The target is the biotin carboxyl carrier protein of acetyl-CoA carboxylase from a Caldisericota bacterium, possibly a single domain of it.

Target sequence: MKENILIKIFDSAYSLMLEENLVELTWESKSERIYIRRKRESSKNLPKIEKIGEKKVEEEEKEEKGRDFVRSPINGFFYRSPSPGAPPFVDVPCEVKKGQTLCIIEAMKVMNEIKAEKDMRILRVLVENGKEVKEGQELFEIE

Starting nanobody, numbered sequentially along the chain: EVQLVESGGGLVQAGGSLRLSCVASGITLENRWVAWYRQPPGNERDWVATIFGDNTYYADSVKGRFTVSRDNAKNTLYLQMNSLEPEDTATYYCWDMPEDIWGQGTLVTVSS

Structure prediction before any mutation:
Amino acid sequence: MKENILIKIFDSAYSLMLEENLVELTWESKSERIYIRRKRESSKNLPKIEKIGEKKVEEEEKEEKGRDFVRSPINGFFYRSPSPGAPPFVDVPCEVKKGQTLCIIEAMKVMNEIKAEKDMRILRVLVENGKEVKEGQELFEIE
Amino acid sequence: EVQLVESGGGLVQAGGSLRLSCVASGITLENRWVAWYRQPPGNERDWVATIFGDNTYYADSVKGRFTVSRDNAKNTLYLQMNSLEPEDTATYYCWDMPEDIWGQGTLVTVSS
Repeated sequence: MKENILIKIFDSAYSLMLEENLVELTWESKSERIYIRRKRESSKNLPKIEKIGEKKVEEEEKEEKGRDFVRSPINGFFYRSPSPGAPPFVDVPCEVKKGQTLCIIEAMKVMNEIKAEKDMRILRVLVENGKEVKEGQELFEIE
Repeated sequence: EVQLVESGGGLVQAGGSLRLSCVASGITLENRWVAWYRQPPGNERDWVATIFGDNTYYADSVKGRFTVSRDNAKNTLYLQMNSLEPEDTATYYCWDMPEDIWGQGTLVTVSS
């Protein structure tokens, strides 16, 4: 159980390093410290470290033309259901229709329903219930 | 100070009806995320119904029998319970999600 969580942290950290073109990253908790250093091999003319955050900037969206997401319009807390103990608004994978509620984002004690903008198929939920999300963060993978 | 006070519980015969009230103070219930939960004797608290804006949601076990509603003028949340069954026996609580505040509960006993 704990190993799976650490693996997920490592994968997320490495993905961030590639996305931001970072060479080193340190993550710490009370009991664990993870240090990742990657080779800057594809350094085809990259400025020092600081391309710092952009450069990469290209991309990504990437090779697969079929990937699409529902993203949070605001910072807040993500809820999949109308109340603790209730079934989620969408039971993935599933088809949803335009206007169907997918989740709620709570910001500053104001609840914001996130509704489907079009008929779509929800493939996965990308955020755990009750977790904080940032504006633009991917909430659901769709097709 | 935010307070929620439930009332309207009591003893009722199976097949009967009751209407529970939850009066709020310190907050305005209009357009607010508020819910009813119940705790059967000796069991964990279970979700019953939620009202959020004009949307209502119900647990499968009460769908069609219970109706949640709100009276903004009285700042009161209601739970209309019809066709009551002995398994509906529980202490019923209202819950305000934004402040994470519970009422004291009102006991409903359904006799067979």

All structures and effects on binding described here come from computational prediction, and none has been measured in the laboratory.

The first round makes the change G53R in the binder's CDR2, where the glycine has no lasting contact with the target. On this prediction, G53R would make binding essentially no different. The arginine only grazes the target's M111, probably too lightly to matter, and the starting design remains the reference for comparison.

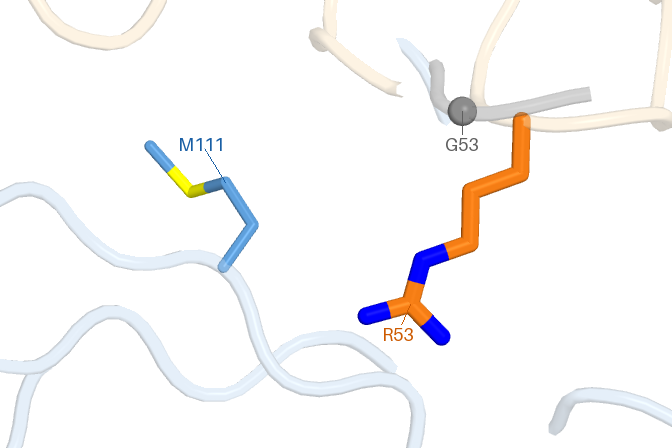
G53R beside M111, with the old side chain in gray, the new one in orange and target residues in blue. Only one of the repeated predictions is pictured each time, with dashes for its possible hydrogen bonds; the description keeps to bonds found in a majority of the models.

Next comes Y57L, also in CDR2. The tyrosine rests against the target's P82 and F89 and hydrogen-bonds to its E113. Carrying Y57L, the binder is predicted to interact far more weakly than the reference, and it cannot be placed reliably on the target. Leucine is hydrophobic, but it probably cannot replace a flat ring lying against proline and phenylalanine. The tyrosine stays.

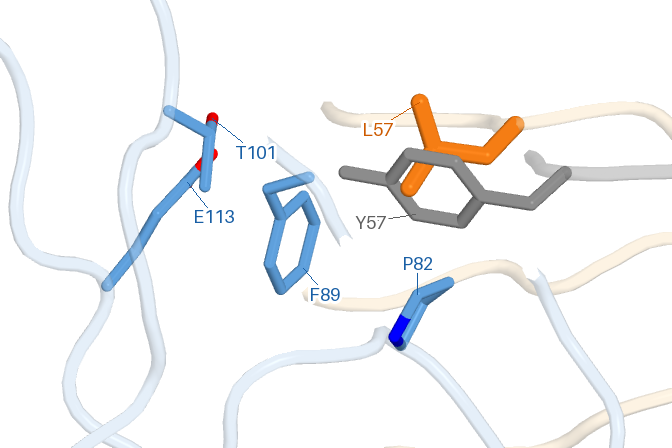
Y57L with the target's P82, F89, T101 and E113.

Y57W puts tryptophan at the same site, facing the target's P82, F89 and E113. The complex is predicted to form about as readily as before. The indole keeps the contacts with P82 and F89 but drops the hydrogen bond to E113, and other binder residues lose touch with the target's Y79 and I104. This suggests that the aromatic surface matters more here than the hydroxyl. With nothing gained, the reference is unchanged.

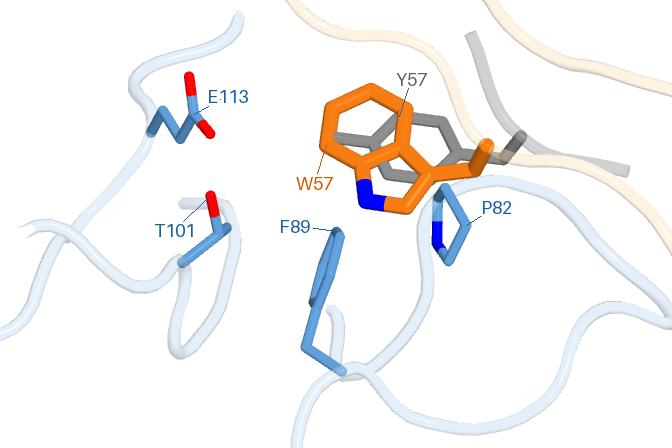
Y57W among target residues P82, F89, T101 and E113.

T50M replaces a CDR2 threonine that sits against the target's P82 and donates or accepts a hydrogen bond with its S83. On this prediction, the change would make binding much weaker. No dependable pose emerges, plausibly because methionine needs more room and has no hydroxyl to offer the serine. The change is dropped.

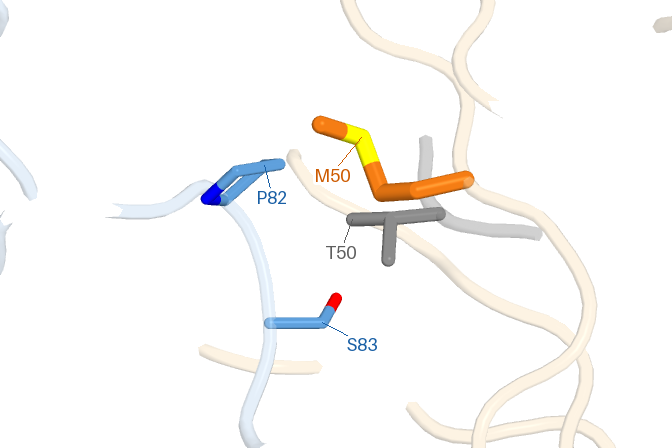
T50M next to the target's P82 and S83.

T50I keeps the branched shape of that threonine while altering what it presents to the target's P82 and S83. With isoleucine, the modelled interaction is far weaker than that of the reference, and the pose is again uncertain. Both replacements are larger and nonpolar, so I infer that the site wants a small polar group, although size and hydrogen bonding cannot be separated. T50 is retained.

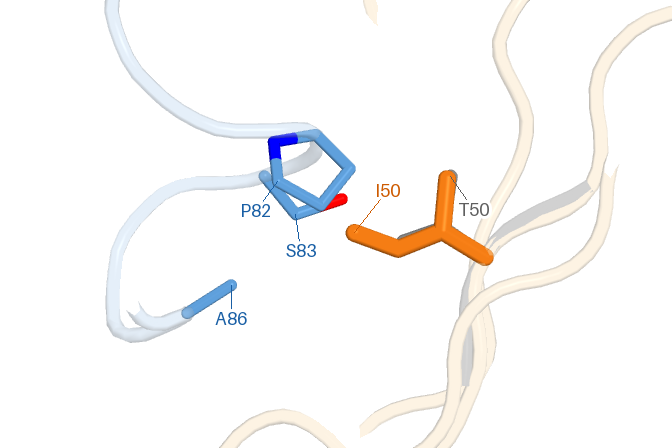
T50I, with the variant overlaid on the earlier design's pose, near the target's P82, S83 and A86.

The following round combines F52I/G53R in CDR2. The phenylalanine lies across the target's I104, M111 and E113, while the glycine makes no regular contact. With both changes, the complex is predicted to form more readily. I52 still meets I104 and M111, and R53 just brushes M111. Nearby, the binder's T50 gains a hydrogen bond to the P82 backbone and its N55 settles against E113. Since G53R alone was neutral, F52I is the likelier source, perhaps because a smaller hydrophobe lets the loop seat more closely. Both changes enter the reference.

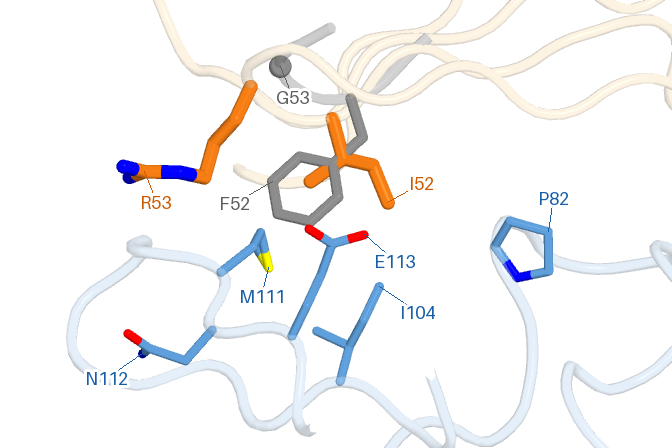
F52I/G53R facing the target's P82, I104, M111, N112 and E113.

A35L/P98Q alters CDR1 and CDR3 together. The alanine has a marginal contact with the target's S83, and the proline leans on its K109. On this prediction, the pair would make binding much weaker, with no trustworthy arrangement of the complex. Leucine might crowd the S83 loop, or losing the proline might loosen CDR3, but neither was tried alone. Both are discarded.

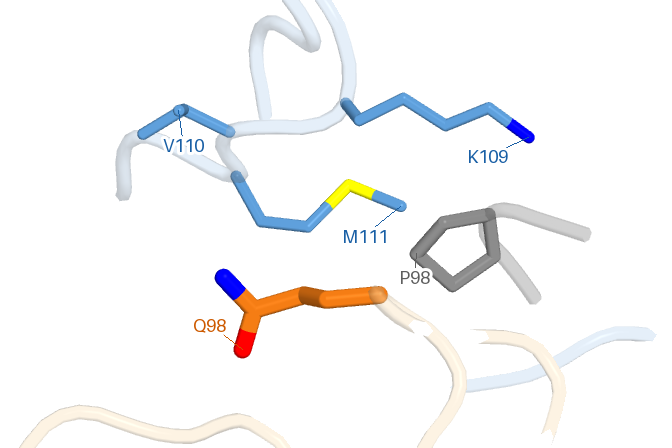
The P98Q change with the target's K109, V110 and M111.

Y57R returns to the tyrosine that covers the target's P82 and F89 and bonds to its E113. Carrying arginine, the binder has a far weaker computed interaction than the reference and no well-defined position. A salt bridge to E113 is chemically conceivable, but a flexible charged chain seems a poor substitute for the ring. The reference keeps Y57.

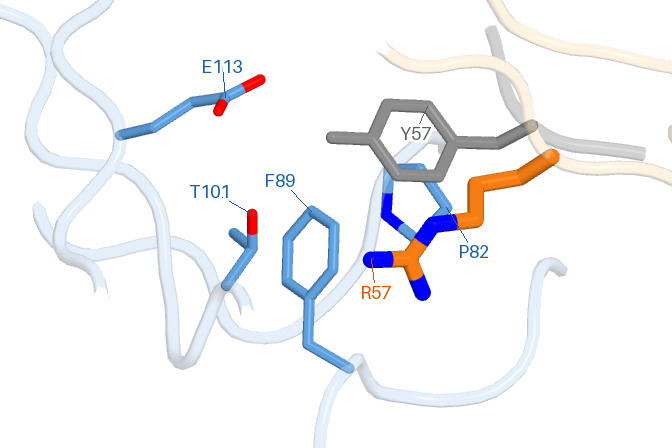
Y57R shown with P82, F89, T101 and E113 of the target.

T50I/N55F replaces two polar CDR2 residues. T50 now hydrogen-bonds to the target's S83 and P82 backbone, while N55 touches and hydrogen-bonds to its E113. The complex is predicted to form much less readily, and its geometry is unresolved. Neither new side chain can supply those hydrogen bonds. T50I was already damaging by itself, however, so this says little about N55F. Neither is kept.

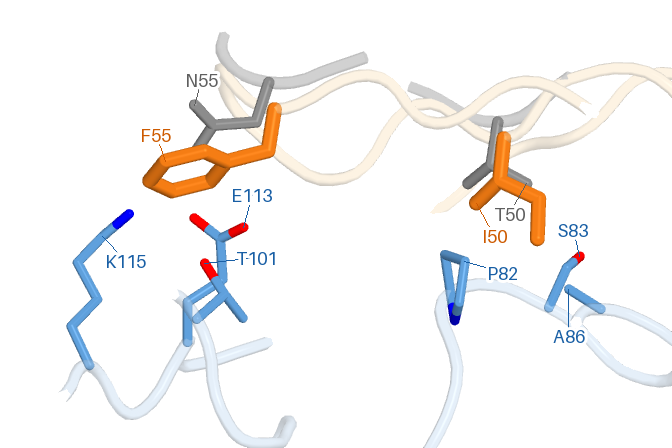
T50I/N55F, superposed on the earlier design's pose, with target residues P82, S83, A86, T101, E113 and K115.

Y57I tries a β-branched side chain where the tyrosine contacts the target's P82, F89 and E113. On this prediction, it would make binding far weaker. As with leucine, no reliable pose is found, which again suggests that hydrophobicity without a broad ring is insufficient. The tyrosine remains.

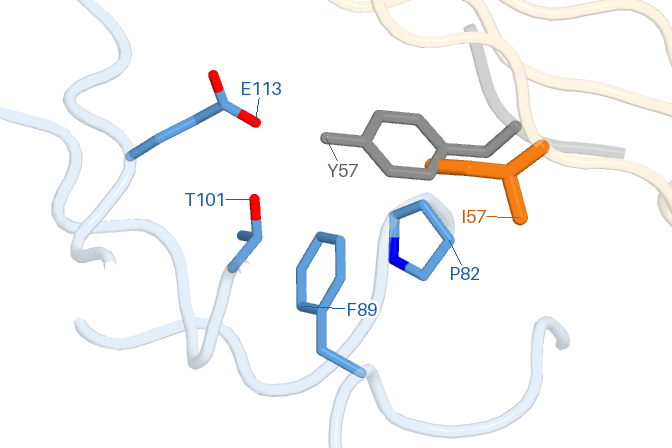
Y57I against the target's P82, F89, T101 and E113.

R53H exchanges the CDR2 arginine that skims the target's M111. Carrying histidine, the binder forms a predicted interaction that roughly matches that of the reference. H53 makes only glancing contact with M111 and E113. Glycine, arginine and histidine all behave similarly, as one would expect at the rim of an interface, and R53 stays.

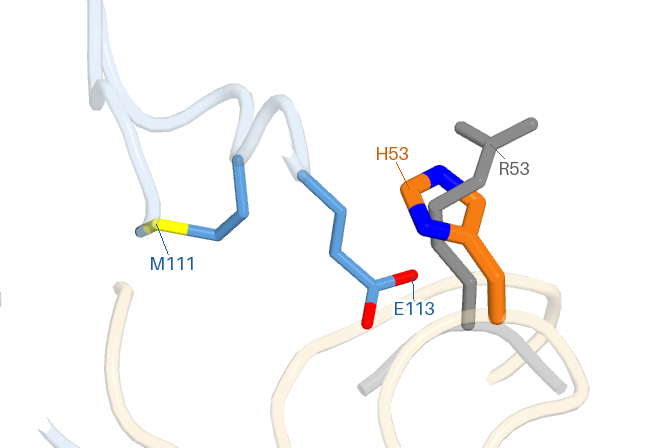
R53H near the target's M111 and E113.

W33A removes a large CDR1 side chain. The tryptophan touches the target's Y79, P82, S83, I104 and M111 and hydrogen-bonds to the P82 backbone. Upon W33A, the complex is predicted to form more readily. The alanine contacts only M111. The binder's M97 leaves the target's Y79 and picks up S83, and T50 loses its bond to the P82 backbone. These contacts do not explain the gain, though the indole may have been crowding the interface. W33A is carried forward.

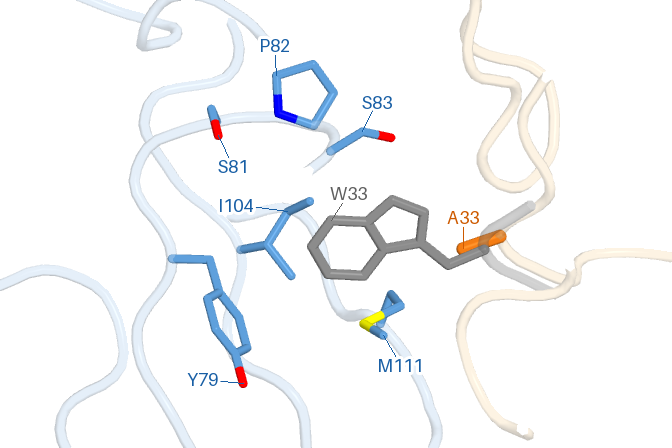
W33A with target residues Y79, S81, P82, S83, I104 and M111.

N55S shortens the CDR2 asparagine that lies against the target's E113 and hydrogen-bonds to it. On this prediction, N55S would make binding stronger. Serine preserves the hydrogen bond without the additional packing, so a compact hydroxyl may satisfy the carboxylate with less crowding. This design becomes the reference.

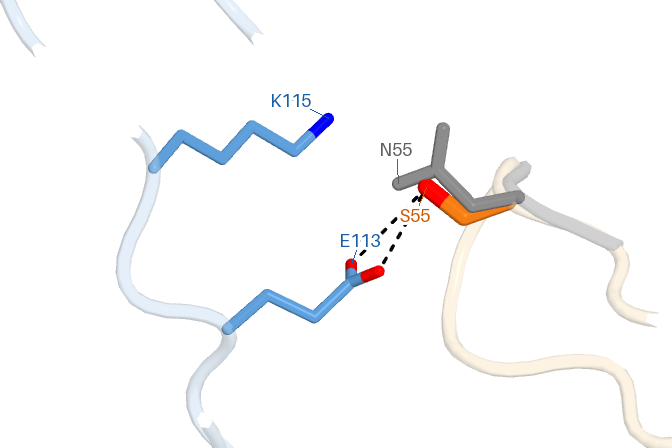
N55S beside the target's E113 and K115.

Y57N changes the tyrosine, which in the current reference hydrogen-bonds to the target's T101 as well as E113 and still covers P82 and F89. With asparagine, the expected interaction is far weaker, and the binder has no convincing placement. The amide is probably too short to reach those partners and offers little surface to P82 and F89. Y57 is kept, and tryptophan remains its only tolerated replacement.

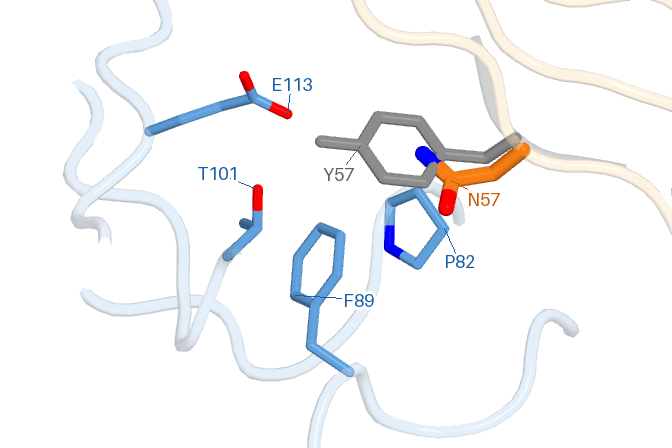
Y57N surrounded by the target's P82, F89, T101 and E113.

M97R alters CDR3, where the methionine contacts the target's S83 and M111. Upon this change, the modelled complex forms more readily. Arginine keeps the M111 contact and adds a hydrogen bond to the backbone of the target's P82. Its long stem can stand in for methionine while its tip donates to a carbonyl, possibly using space that W33 vacated. M97R joins the reference.

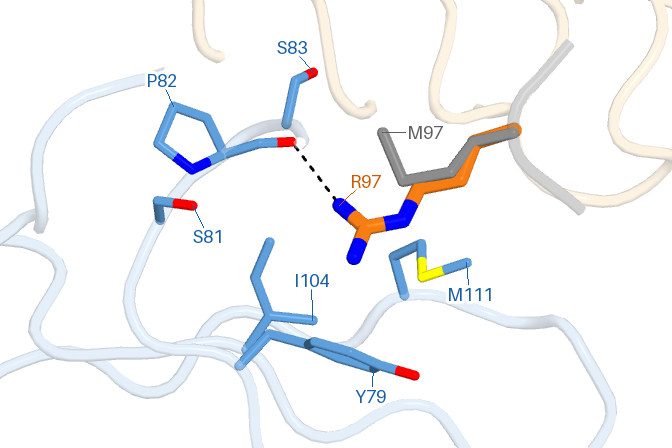
M97R with the target's Y79, S81, P82, S83, I104 and M111.

S55V replaces the CDR2 serine that hydrogen-bonds to the target's E113. On this prediction, valine would make binding much weaker. It scarcely reaches E113, and the binder also loses the contact between I52 and the target's I104 and the bond between Y57 and the target's T101. A donor at position 55, which both asparagine and serine provide, seems to help hold CDR2 in place. The serine stays.

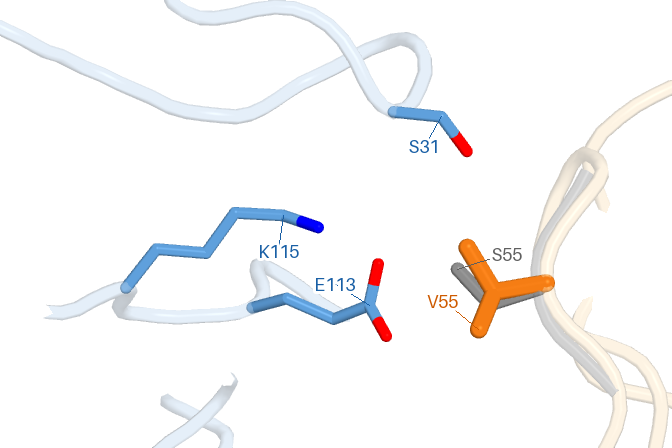
S55V, with the previous binder overlaid on the new pose, near the target's S31, E113 and K115.

R97T shortens the CDR3 arginine that spans the target's M111 and P82 backbone. Carrying threonine, the binder is predicted to interact far more weakly than the reference. T97 still touches M111, but the backbone hydrogen bond disappears. The binder's W47 also loses the target's S83, while P98 regains K109. Threonine probably lacks the reach to bridge these two parts of the target, so R97 is retained.

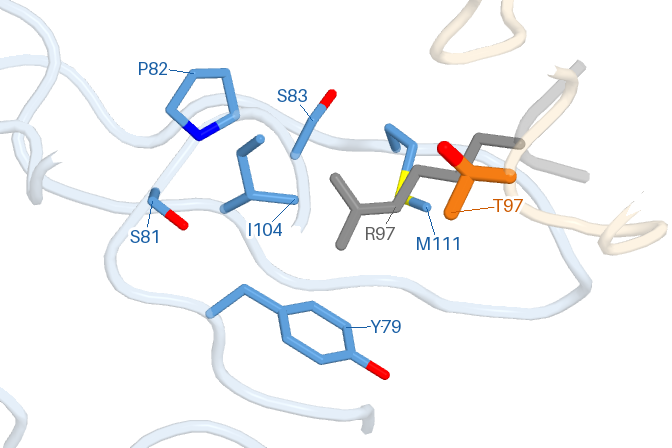
R97T among target residues Y79, S81, P82, S83, I104 and M111.

I52R puts a charge on the CDR2 residue that now rests against the target's I104 and E113. The complex is predicted to form much less readily, and no credible pose results. Although E113 is close, both phenylalanine and isoleucine meet I104 here, and burying a guanidinium against that nonpolar surface is probably costly. The change is set aside.

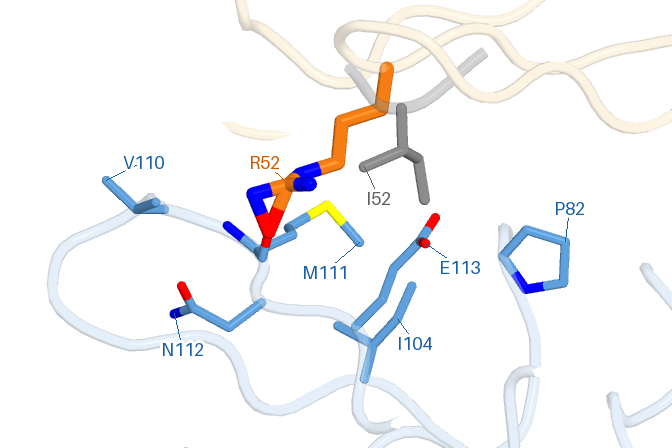
I52R facing the target's P82, I104, V110, M111, N112 and E113.

The best design overall carries W33A/F52I/G53R/N55S/M97R. It is predicted to bind far better than the starting nanobody, with a confidently modelled interface.

Final sequence: EVQLVESGGGLVQAGGSLRLSCVASGITLENRAVAWYRQPPGNERDWVATIIRDSTYYADSVKGRFTVSRDNAKNTLYLQMNSLEPEDTATYYCWDRPEDIWGQGTLVTVSS

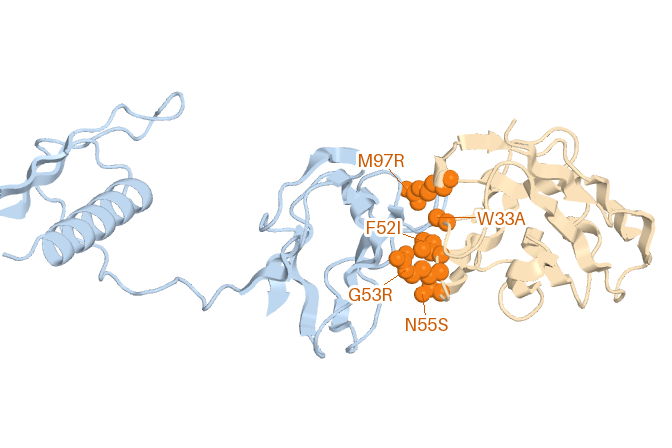
The whole final complex, with the target in pale blue, the binder in pale orange and side chains that differ from the start as orange spheres.

The predictions favor a binder that grips the target's loop around P82 together with the strand surface formed by I104, M111 and E113. Binder position 57 needs an aromatic ring over P82 and F89, with tyrosine also able to bond to T101 and E113. Position 50 favors threonine, small and polar, beside P82 and S83. A compact hydrophobe suits position 52 against I104, and a small hydrogen-bond donor suits position 55 at E113. Position 97 favors a long donor that passes M111 and reaches the P82 backbone, while position 33 does better with alanine than tryptophan. Position 53 accepts all the residues tried.

Other contacts persist from start to finish, though their importance was never tested: the binder's W47 against P82, S83, A86 and P87, its Y37 and W95 at P84, and the salt bridge from its E99 to K109. The predictions argue against a nonaromatic residue at 57, larger nonpolar residues at 50, arginine at 52, valine at 55, threonine at 97 and the pair A35L/P98Q.